Biochemist: The target is a type II toxin-antitoxin system RelE/ParE family toxin from Actinomycetes.

Target sequence: MTFRLVFTRSAHEEYDRAIDWYLAEAPHEVERFIATFDTTVEAIRERPLLPRFVYRELRNMKTEVFPYHLWYRVFEDVGLIEVVAVLHGAQDWSHLERR

Starting nanobody, numbered sequentially along the chain: QVQLQESGGGSVQAGGSLRLSCVASGSDISDLIMDWYRQAPGKQRELVAGITDFDMTLYGDFVKGRFTISRDNAKNTVYLQMDSLKPEDTAVYYCAAIEFVSTTRATQYWGHGTQVTVSS

This is the structural model for those sequences.
């Protein structure tokens, strides 16, 4: 079953801020970060249930090379994946309580 | 419960354009994820385009910049502008909506579809 994937507003804003950081601090890495992020999104979409629950109904996948984690939930009844957070490093799980 | 009504389908020559509309009732589309799907005879239904409640858009790979999804919250309507149409775009096009019920449950609603036919 192919799942549709969407981002919440908060997750989209977090991704945009990551891009802005790389544009300012490491512009040569921006294309690679985007490509790697897209690969992670596709991996989630292809096998969304493979990662186990980590926090409540949320699952996690880390980007390769880069220290970002995509936090998501799955709505199996409608075949939908909702990415609720894009967070750097080991996560401060307090950000997930409001998601 | 959400009801969806498509319009704007029809016949057009290859290279032409059509604009599909999907009017929603029973809920505000500002709270919904809105999608267009299509299904050609003998094929599985496939996502054409989607738009979130904050206007983030997604397109199927076959679209290649030819289609544009948009919405007008004041009219409770979602649109699909289809340009540079090809015979392989011939299909029934369906409007769909996703309404979140909780953090673990959602409901999906479907329109009845509108036929698009593209001739050579």
């Amino acid at each position: 079953m192919t799942f549709r994937l969407v981002f919440t507003r908060s997750a989209h804003e977090e991704y945009d801020r990551a891009i802005d950081w790389y544009l300012a601090e490491a512009p040569h890495e921006v294309e690679r970060f985007i490509a790697t992020f897209d690969t992670t999104v596709e991996a989630i979409r292809e096998r969304p249930l493979l990662p186990r629950f980590v926090y409540r109904e949320l699952r996690n996948m880390k980007t390769e090379v880069f220290p970002y984690h995509l936090w998501y939930r799955v709505f199996e009844d409608v075949g939908l994946i909702e990415v609720v957070a894009v967070l750097h490093g080991a996560q401060d799980w307090s950000h997930l309580e409001r998601r | 419960q959400v009801q969806l009504q498509e319009s704007g389908g029809g016949s057009v020559q290859a290279g032409g354009s059509l604009r599909l509309s999907c009017v929603a009732s029973g809920s505000d589309i500002s709270d919904l994820i809105m999608d267009w799907y299509r299904q050609a005879p003998g094929k599985q239904r496939e996502l054409v385009a989607g738009i979130t409640d904050f206007d983030m858009t997604l397109y199927g790979d076959f679209v290649k910049g030819r289609f544009t999804i948009s919405r007008d919250n004041a009219k409770n309507t979602v649109y699909l502008q289809m340009d540079s149409l090809k015979p392989e775009d011939t299909a029934v096009y369906y409007c769909a909506a996703i309404e979140f019920v909780s953090t673990t449950r959602a409901t999906q609603y479907w329109g009845h579809g509108t036929q698009v036919t593209v001739s050579s």

Structural biologist: All the structures and binding effects we discuss are predictions, not measurements.

Biochemist: Round one makes D55G in the binder's CDR2 and T103R in CDR3. D55 has no steady target contact, while T103 rests against target R73. What happens?

Structural biologist: The modelled interface improves, and this becomes the reference, the design we build on and compare against. G55 makes no steady contact either. R103 lies against target E57 and R73 and hydrogen-bonds to the backbone of target E97 and R99. Its reach may outweigh repulsion from target R56 and R73, though D55G could also contribute.

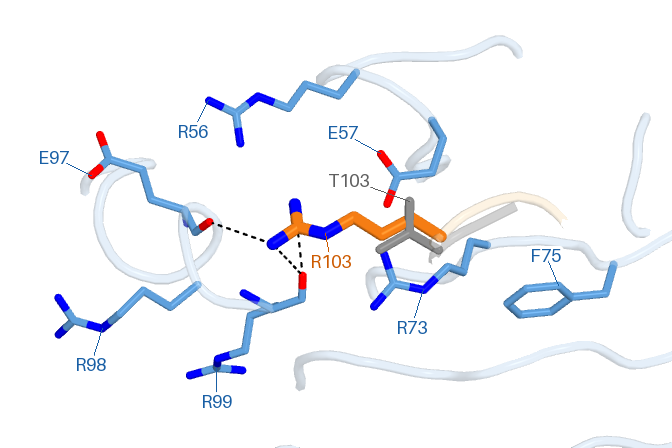
T103R near target R56, E57, R73, E97 and R99, with the old side chain gray, the new one orange and target residues blue. Throughout, dashed lines are the polar contacts of just the one model drawn; the description keeps to bonds found in a majority of the models.

Biochemist: Round two tries L58T and R105P. L58 grazes target L5, and R105 grazes target F75 and D77.

Structural biologist: The modelled interface deteriorates sharply. T58 brushes target R4 and L5, and P105 meets target F75. Despite some gains elsewhere, binder R103 and T104 lose their packing against target E57, and A106 leaves target F75. Proline may bend CDR3 out of its preferred shape.

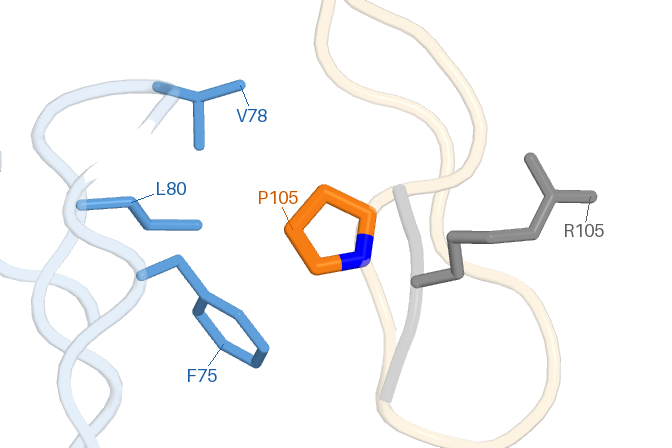
R105P near target F75, V78 and L80, with the old binder laid onto the new pose.

Biochemist: What about I33T with R103L in round three? I33, in CDR1, sits against target V6, and R103 has its backbone hydrogen bonds and contacts with target E57 and R73.

Structural biologist: Here the modelled interface deteriorates. T33 only skims target R4 and V6, and L103 keeps just target R73. Leucine's side chain cannot hydrogen-bond and threonine offers less nonpolar surface, so either could be responsible.

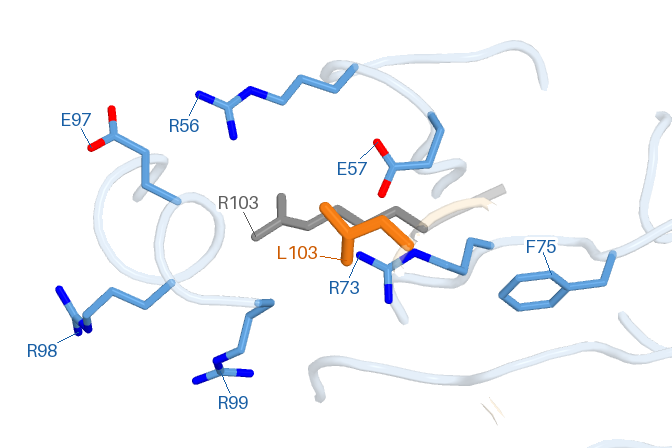
R103L near target E57, R73, E97 and R99.

Biochemist: Round four pairs F54E with A106H. F54 covers target F7, T8, R9 and H12. A106 touches target F75 and V78, with a backbone hydrogen bond to target D77.

Structural biologist: The modelled interface deteriorates greatly, and the binder cannot be placed reliably, so I have no new contacts to describe. A charge replacing an aromatic ring, or bulk replacing a small alanine, could each disturb the fit.

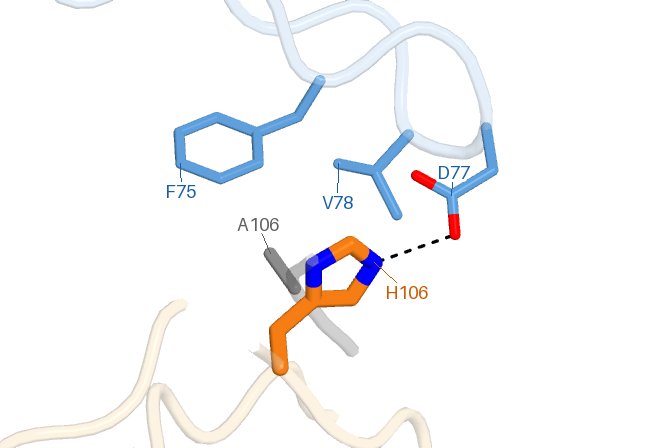
A106H near target F75, D77 and V78.

Biochemist: Round five brings F100R and T107S. F100 lies across target F75, L80 and E82, while T107 brushes target V78.

Structural biologist: The modelled interface holds about level, and the reference stays. R100 keeps target F75 and forms a salt bridge with target E82 but gives up target L80. S107 still brushes target V78. The charge pair may compensate for lost nonpolar contact.

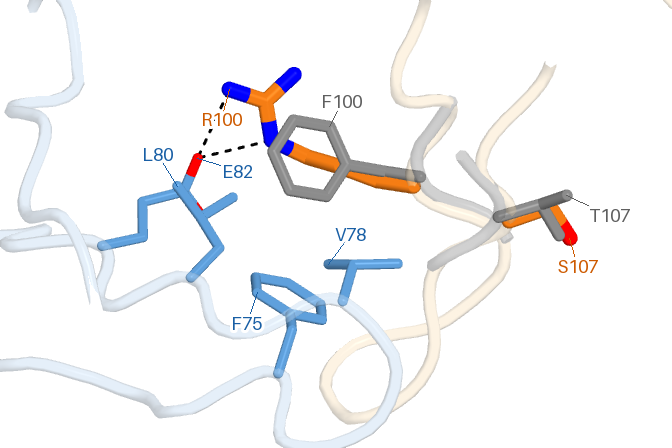
F100R and T107S near target F75, V78, L80 and E82.

Biochemist: Round six changes the same phenylalanine with F100A and adds S102P. S102 lightly touches target F75.

Structural biologist: This time the modelled interface deteriorates severely. A100 reaches only target F75, P102 skims target R73 and R99, and binder R103 loses its packing on target R73 and its hydrogen bond to target R99. Alanine probably leaves a gap, and proline may distort the loop.

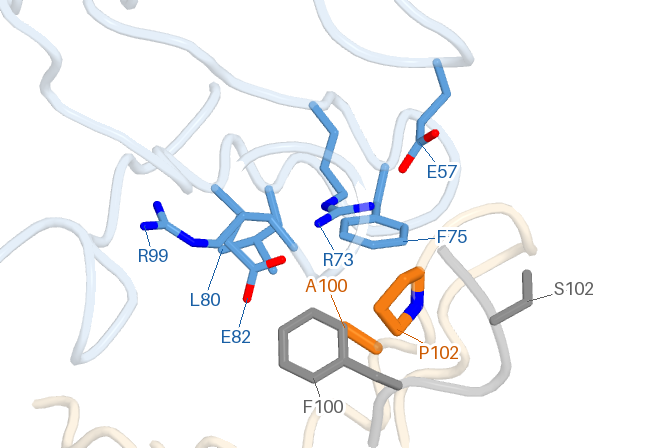
F100A and S102P near target R73, F75, L80, E82 and R99.

Biochemist: In round seven, S102T and T107V replace residues that only graze target F75 and V78, respectively. How does that go?

Structural biologist: The modelled interface deteriorates heavily, with no trustworthy placement of the binder. Such light contacts don't explain it. Perhaps branching at 102 or losing the hydroxyl at 107 changes the shape of CDR3.

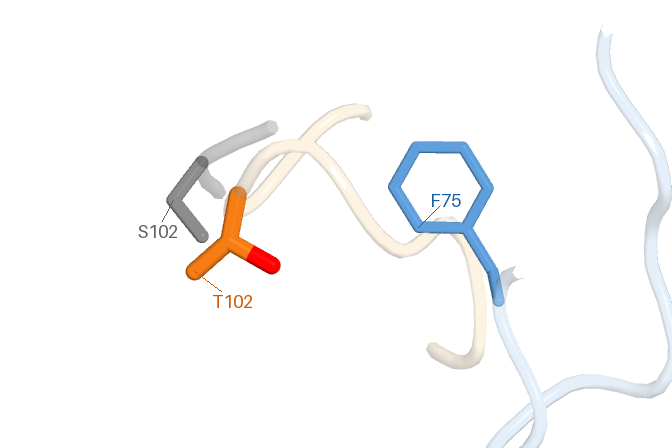
S102T near target F75, with the variant laid onto the earlier design's pose.

Biochemist: Round eight combines G50A and R103Q. G50, in CDR2, just reaches target R4, and R103 spans target E57, R73, E97 and R99.

Structural biologist: With this pair, the modelled interface deteriorates. Q103 keeps those contacts except the hydrogen bond to target E97. A50 still just reaches target R4, but binder I33 shifts from target V6 to L80, which binder I98 no longer contacts. The added methyl group may nudge the binder aside, though the two effects can't be separated.

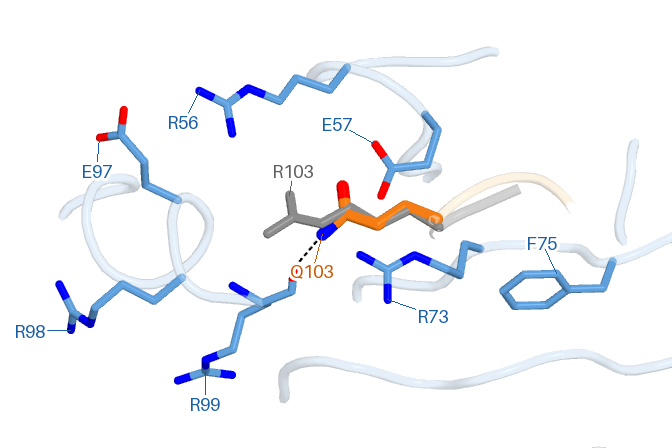
R103Q near target E57, R73, E97 and R99.

Biochemist: Round nine replaces that arginine through R103F, together with T104I. T104 rests on target E57.

Structural biologist: The modelled interface deteriorates by a wide margin. F103 lies against target E57 and R73 without the backbone hydrogen bonds, and I104 stays on target E57. Two nonpolar side chains may be poor company for that carboxylate.

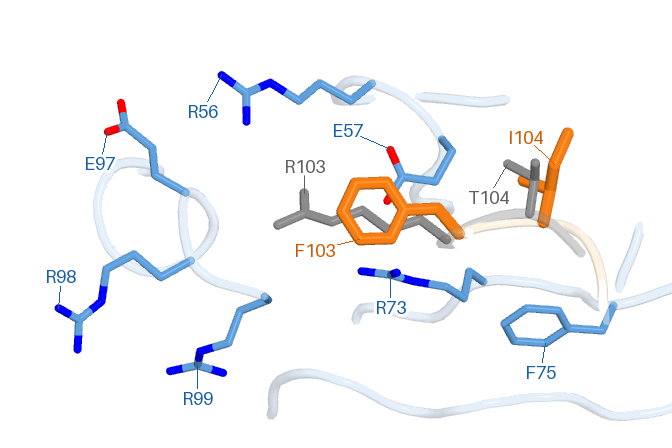
R103F and T104I near target E57, R73, E97 and R99.

Biochemist: Round ten makes G50K and T52I in CDR2. G50 is at the edge of target R4, and T52 sits on target V6.

Structural biologist: The modelled interface deteriorates drastically, and no dependable pose emerges. Lysine would bring bulk and positive charge beside target R4, a plausible problem, but isoleucine may contribute too.

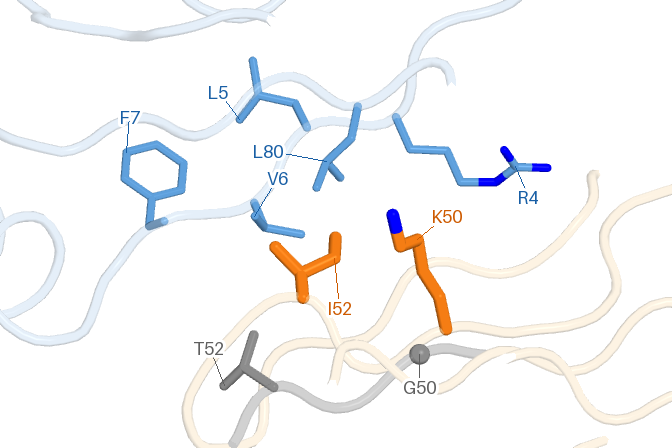
G50K and T52I near target R4, L5, V6 and F7.

Biochemist: Round eleven introduces F54G and R103G. F54 covers target F7 through R9 and H12, and R103 contacts target E57, R73, E97 and R99.

Structural biologist: The modelled interface comes out about the same, so the reference stands. G54 makes a backbone hydrogen bond to target R9, binder M56 moves onto that arginine, and G103 merely skims its surroundings. Rearrangement may offset the losses, though the contacts don't fully explain this. Neither large side chain appears indispensable.

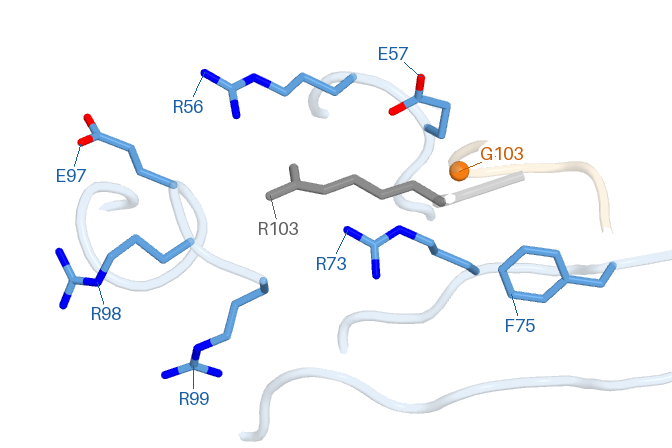
R103G near target E57, R73, F75, E97 and R99.

Biochemist: And round twelve, I51T with L58G? I51 brushes target R4, and L58 brushes target L5.

Structural biologist: The modelled interface is essentially unchanged, and neither substitution is kept. T51 still brushes target R4, while G58 has no steady contact. Both positions seem peripheral, which hints that proline was the larger problem in round two.

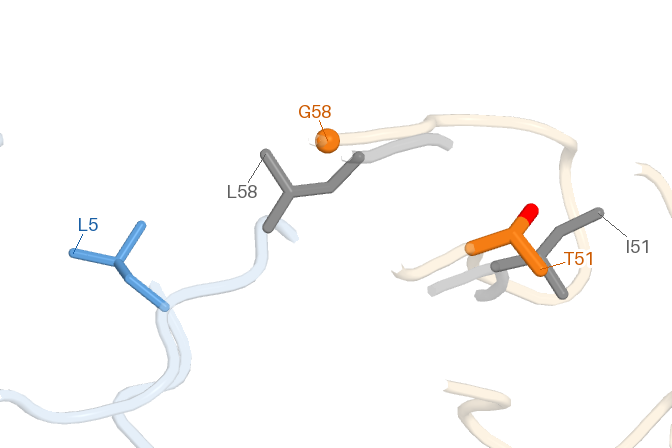
I51T and L58G near target L5.

Biochemist: Round thirteen joins S102V to T104I. S102 grazes target F75, and T104 lies against target E57.

Structural biologist: The modelled interface deteriorates steeply. V102 and I104 keep those same contacts. Neighbouring R103 gains a salt bridge with target E57 but loses its packing on target R73 and its hydrogen bond to target E97. Branched nonpolar residues on both sides may reshape this turn of the loop.

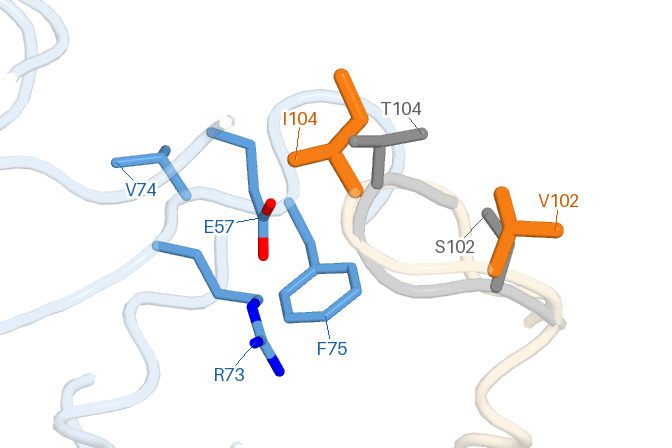
S102V and T104I near target E57, R73, V74 and F75.

Biochemist: Round fourteen repeats S102V beside target F75, now with T52S, where the threonine touches target V6.

Structural biologist: The modelled interface deteriorates, though less than in the previous round. S52 has no steady contact, V102 grazes target F75, and binder R103 gains a backbone hydrogen bond to target R73. Losing threonine's methyl group may cost packing, and position 102 is again suspect.

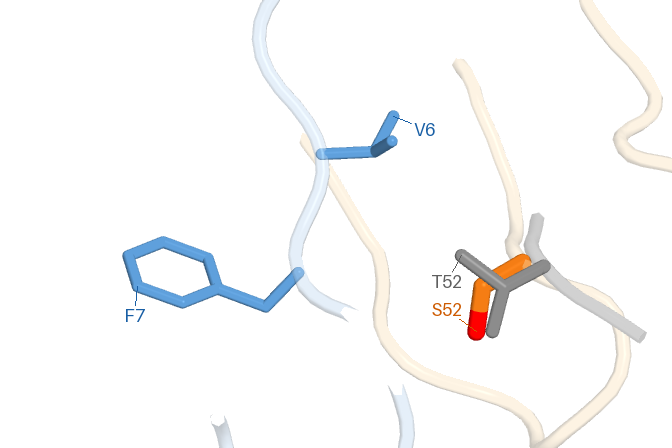
T52S near target V6 and F7.

Biochemist: Round fifteen tries G50V and F54I. G50 hardly meets target R4, whereas F54 spreads over target F7, T8, R9 and H12.

Structural biologist: The modelled interface deteriorates. V50 presses on target R4, I54 holds only target R9, and binder I33 loses target V6. Since glycine at 54 is tolerated in round eleven, I suspect crowding at 50, although isoleucine may also fit poorly.

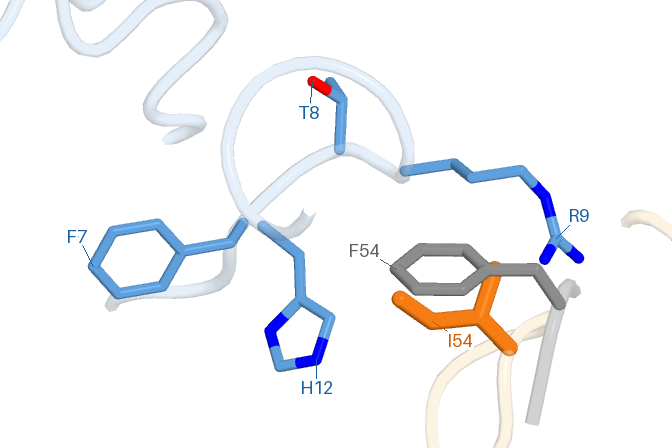
F54I near target F7, T8, R9 and H12.

Biochemist: Round sixteen makes M56V and T104F. Binder M56 contacts target F7 and H12, and T104 contacts target E57.

Structural biologist: The modelled interface improves, and both substitutions enter the reference. V56 keeps target H12, while F104 leaves target E57 and lightly touches target F75. Binder F100 gains target V6, and F54 loses target F7. R103 loses its hydrogen bond to target E97, but its charge is no longer close to that of target R73. Less repulsion and broader F100 packing may explain the gain, and F104, unlike isoleucine, avoids the carboxylate. Neither substitution can be credited alone.

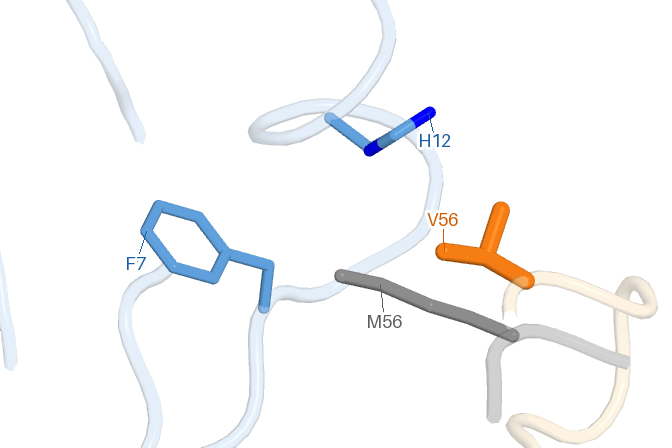
M56V near target F7 and H12.

Biochemist: Which design is best overall?

Structural biologist: The one carrying D55G, M56V, T103R and T104F. Its modelled interface improves greatly over the start and is confidently predicted.

Final sequence: QVQLQESGGGSVQAGGSLRLSCVASGSDISDLIMDWYRQAPGKQRELVAGITDFGVTLYGDFVKGRFTISRDNAKNTVYLQMDSLKPEDTAVYYCAAIEFVSRFRATQYWGHGTQVTVSS

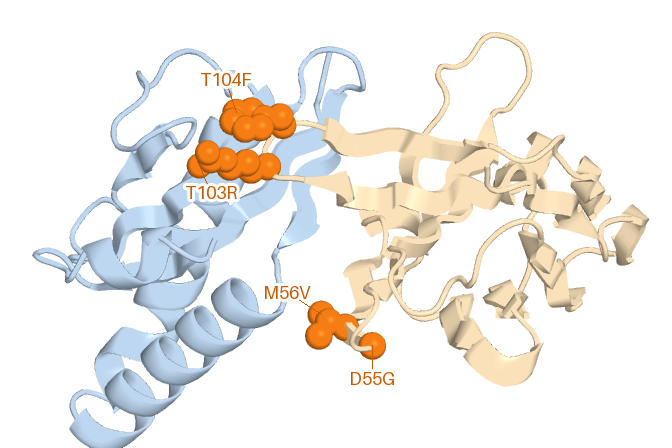
The whole final complex, with the target pale blue, the binder pale orange and side chains that differ from the start as orange spheres.

Biochemist: So what does this target want from a binder?

Structural biologist: The predictions favor nonpolar coverage of its strands: binder I33 on target V6, I98 on target L80, a small A106 on target F75, and F100 across target V6, F75, L80 and E82. Arginine appears tolerable at 100, where it pairs with target E82. Binder F54 covers target T8, R9 and H12, with V56 also on that histidine, although the ring at 54 is not essential.

Around this patch they favor complementary charges. Binder D35 forms a salt bridge with target R4, which framework L47 also contacts, and R103 forms one with target E57. Glycine at 103 is tolerated in one pairing, but designs with leucine, glutamine or phenylalanine there fare worse.

The predictions favor keeping binder G50, T52 and S102, and avoiding proline at 102 or 105, alanine at 100 and isoleucine at 104. Because every round changes two residues, the recurring patterns are the firmest guide: leave room beside target R4, and keep the small serine at 102 even though it hardly touches the target.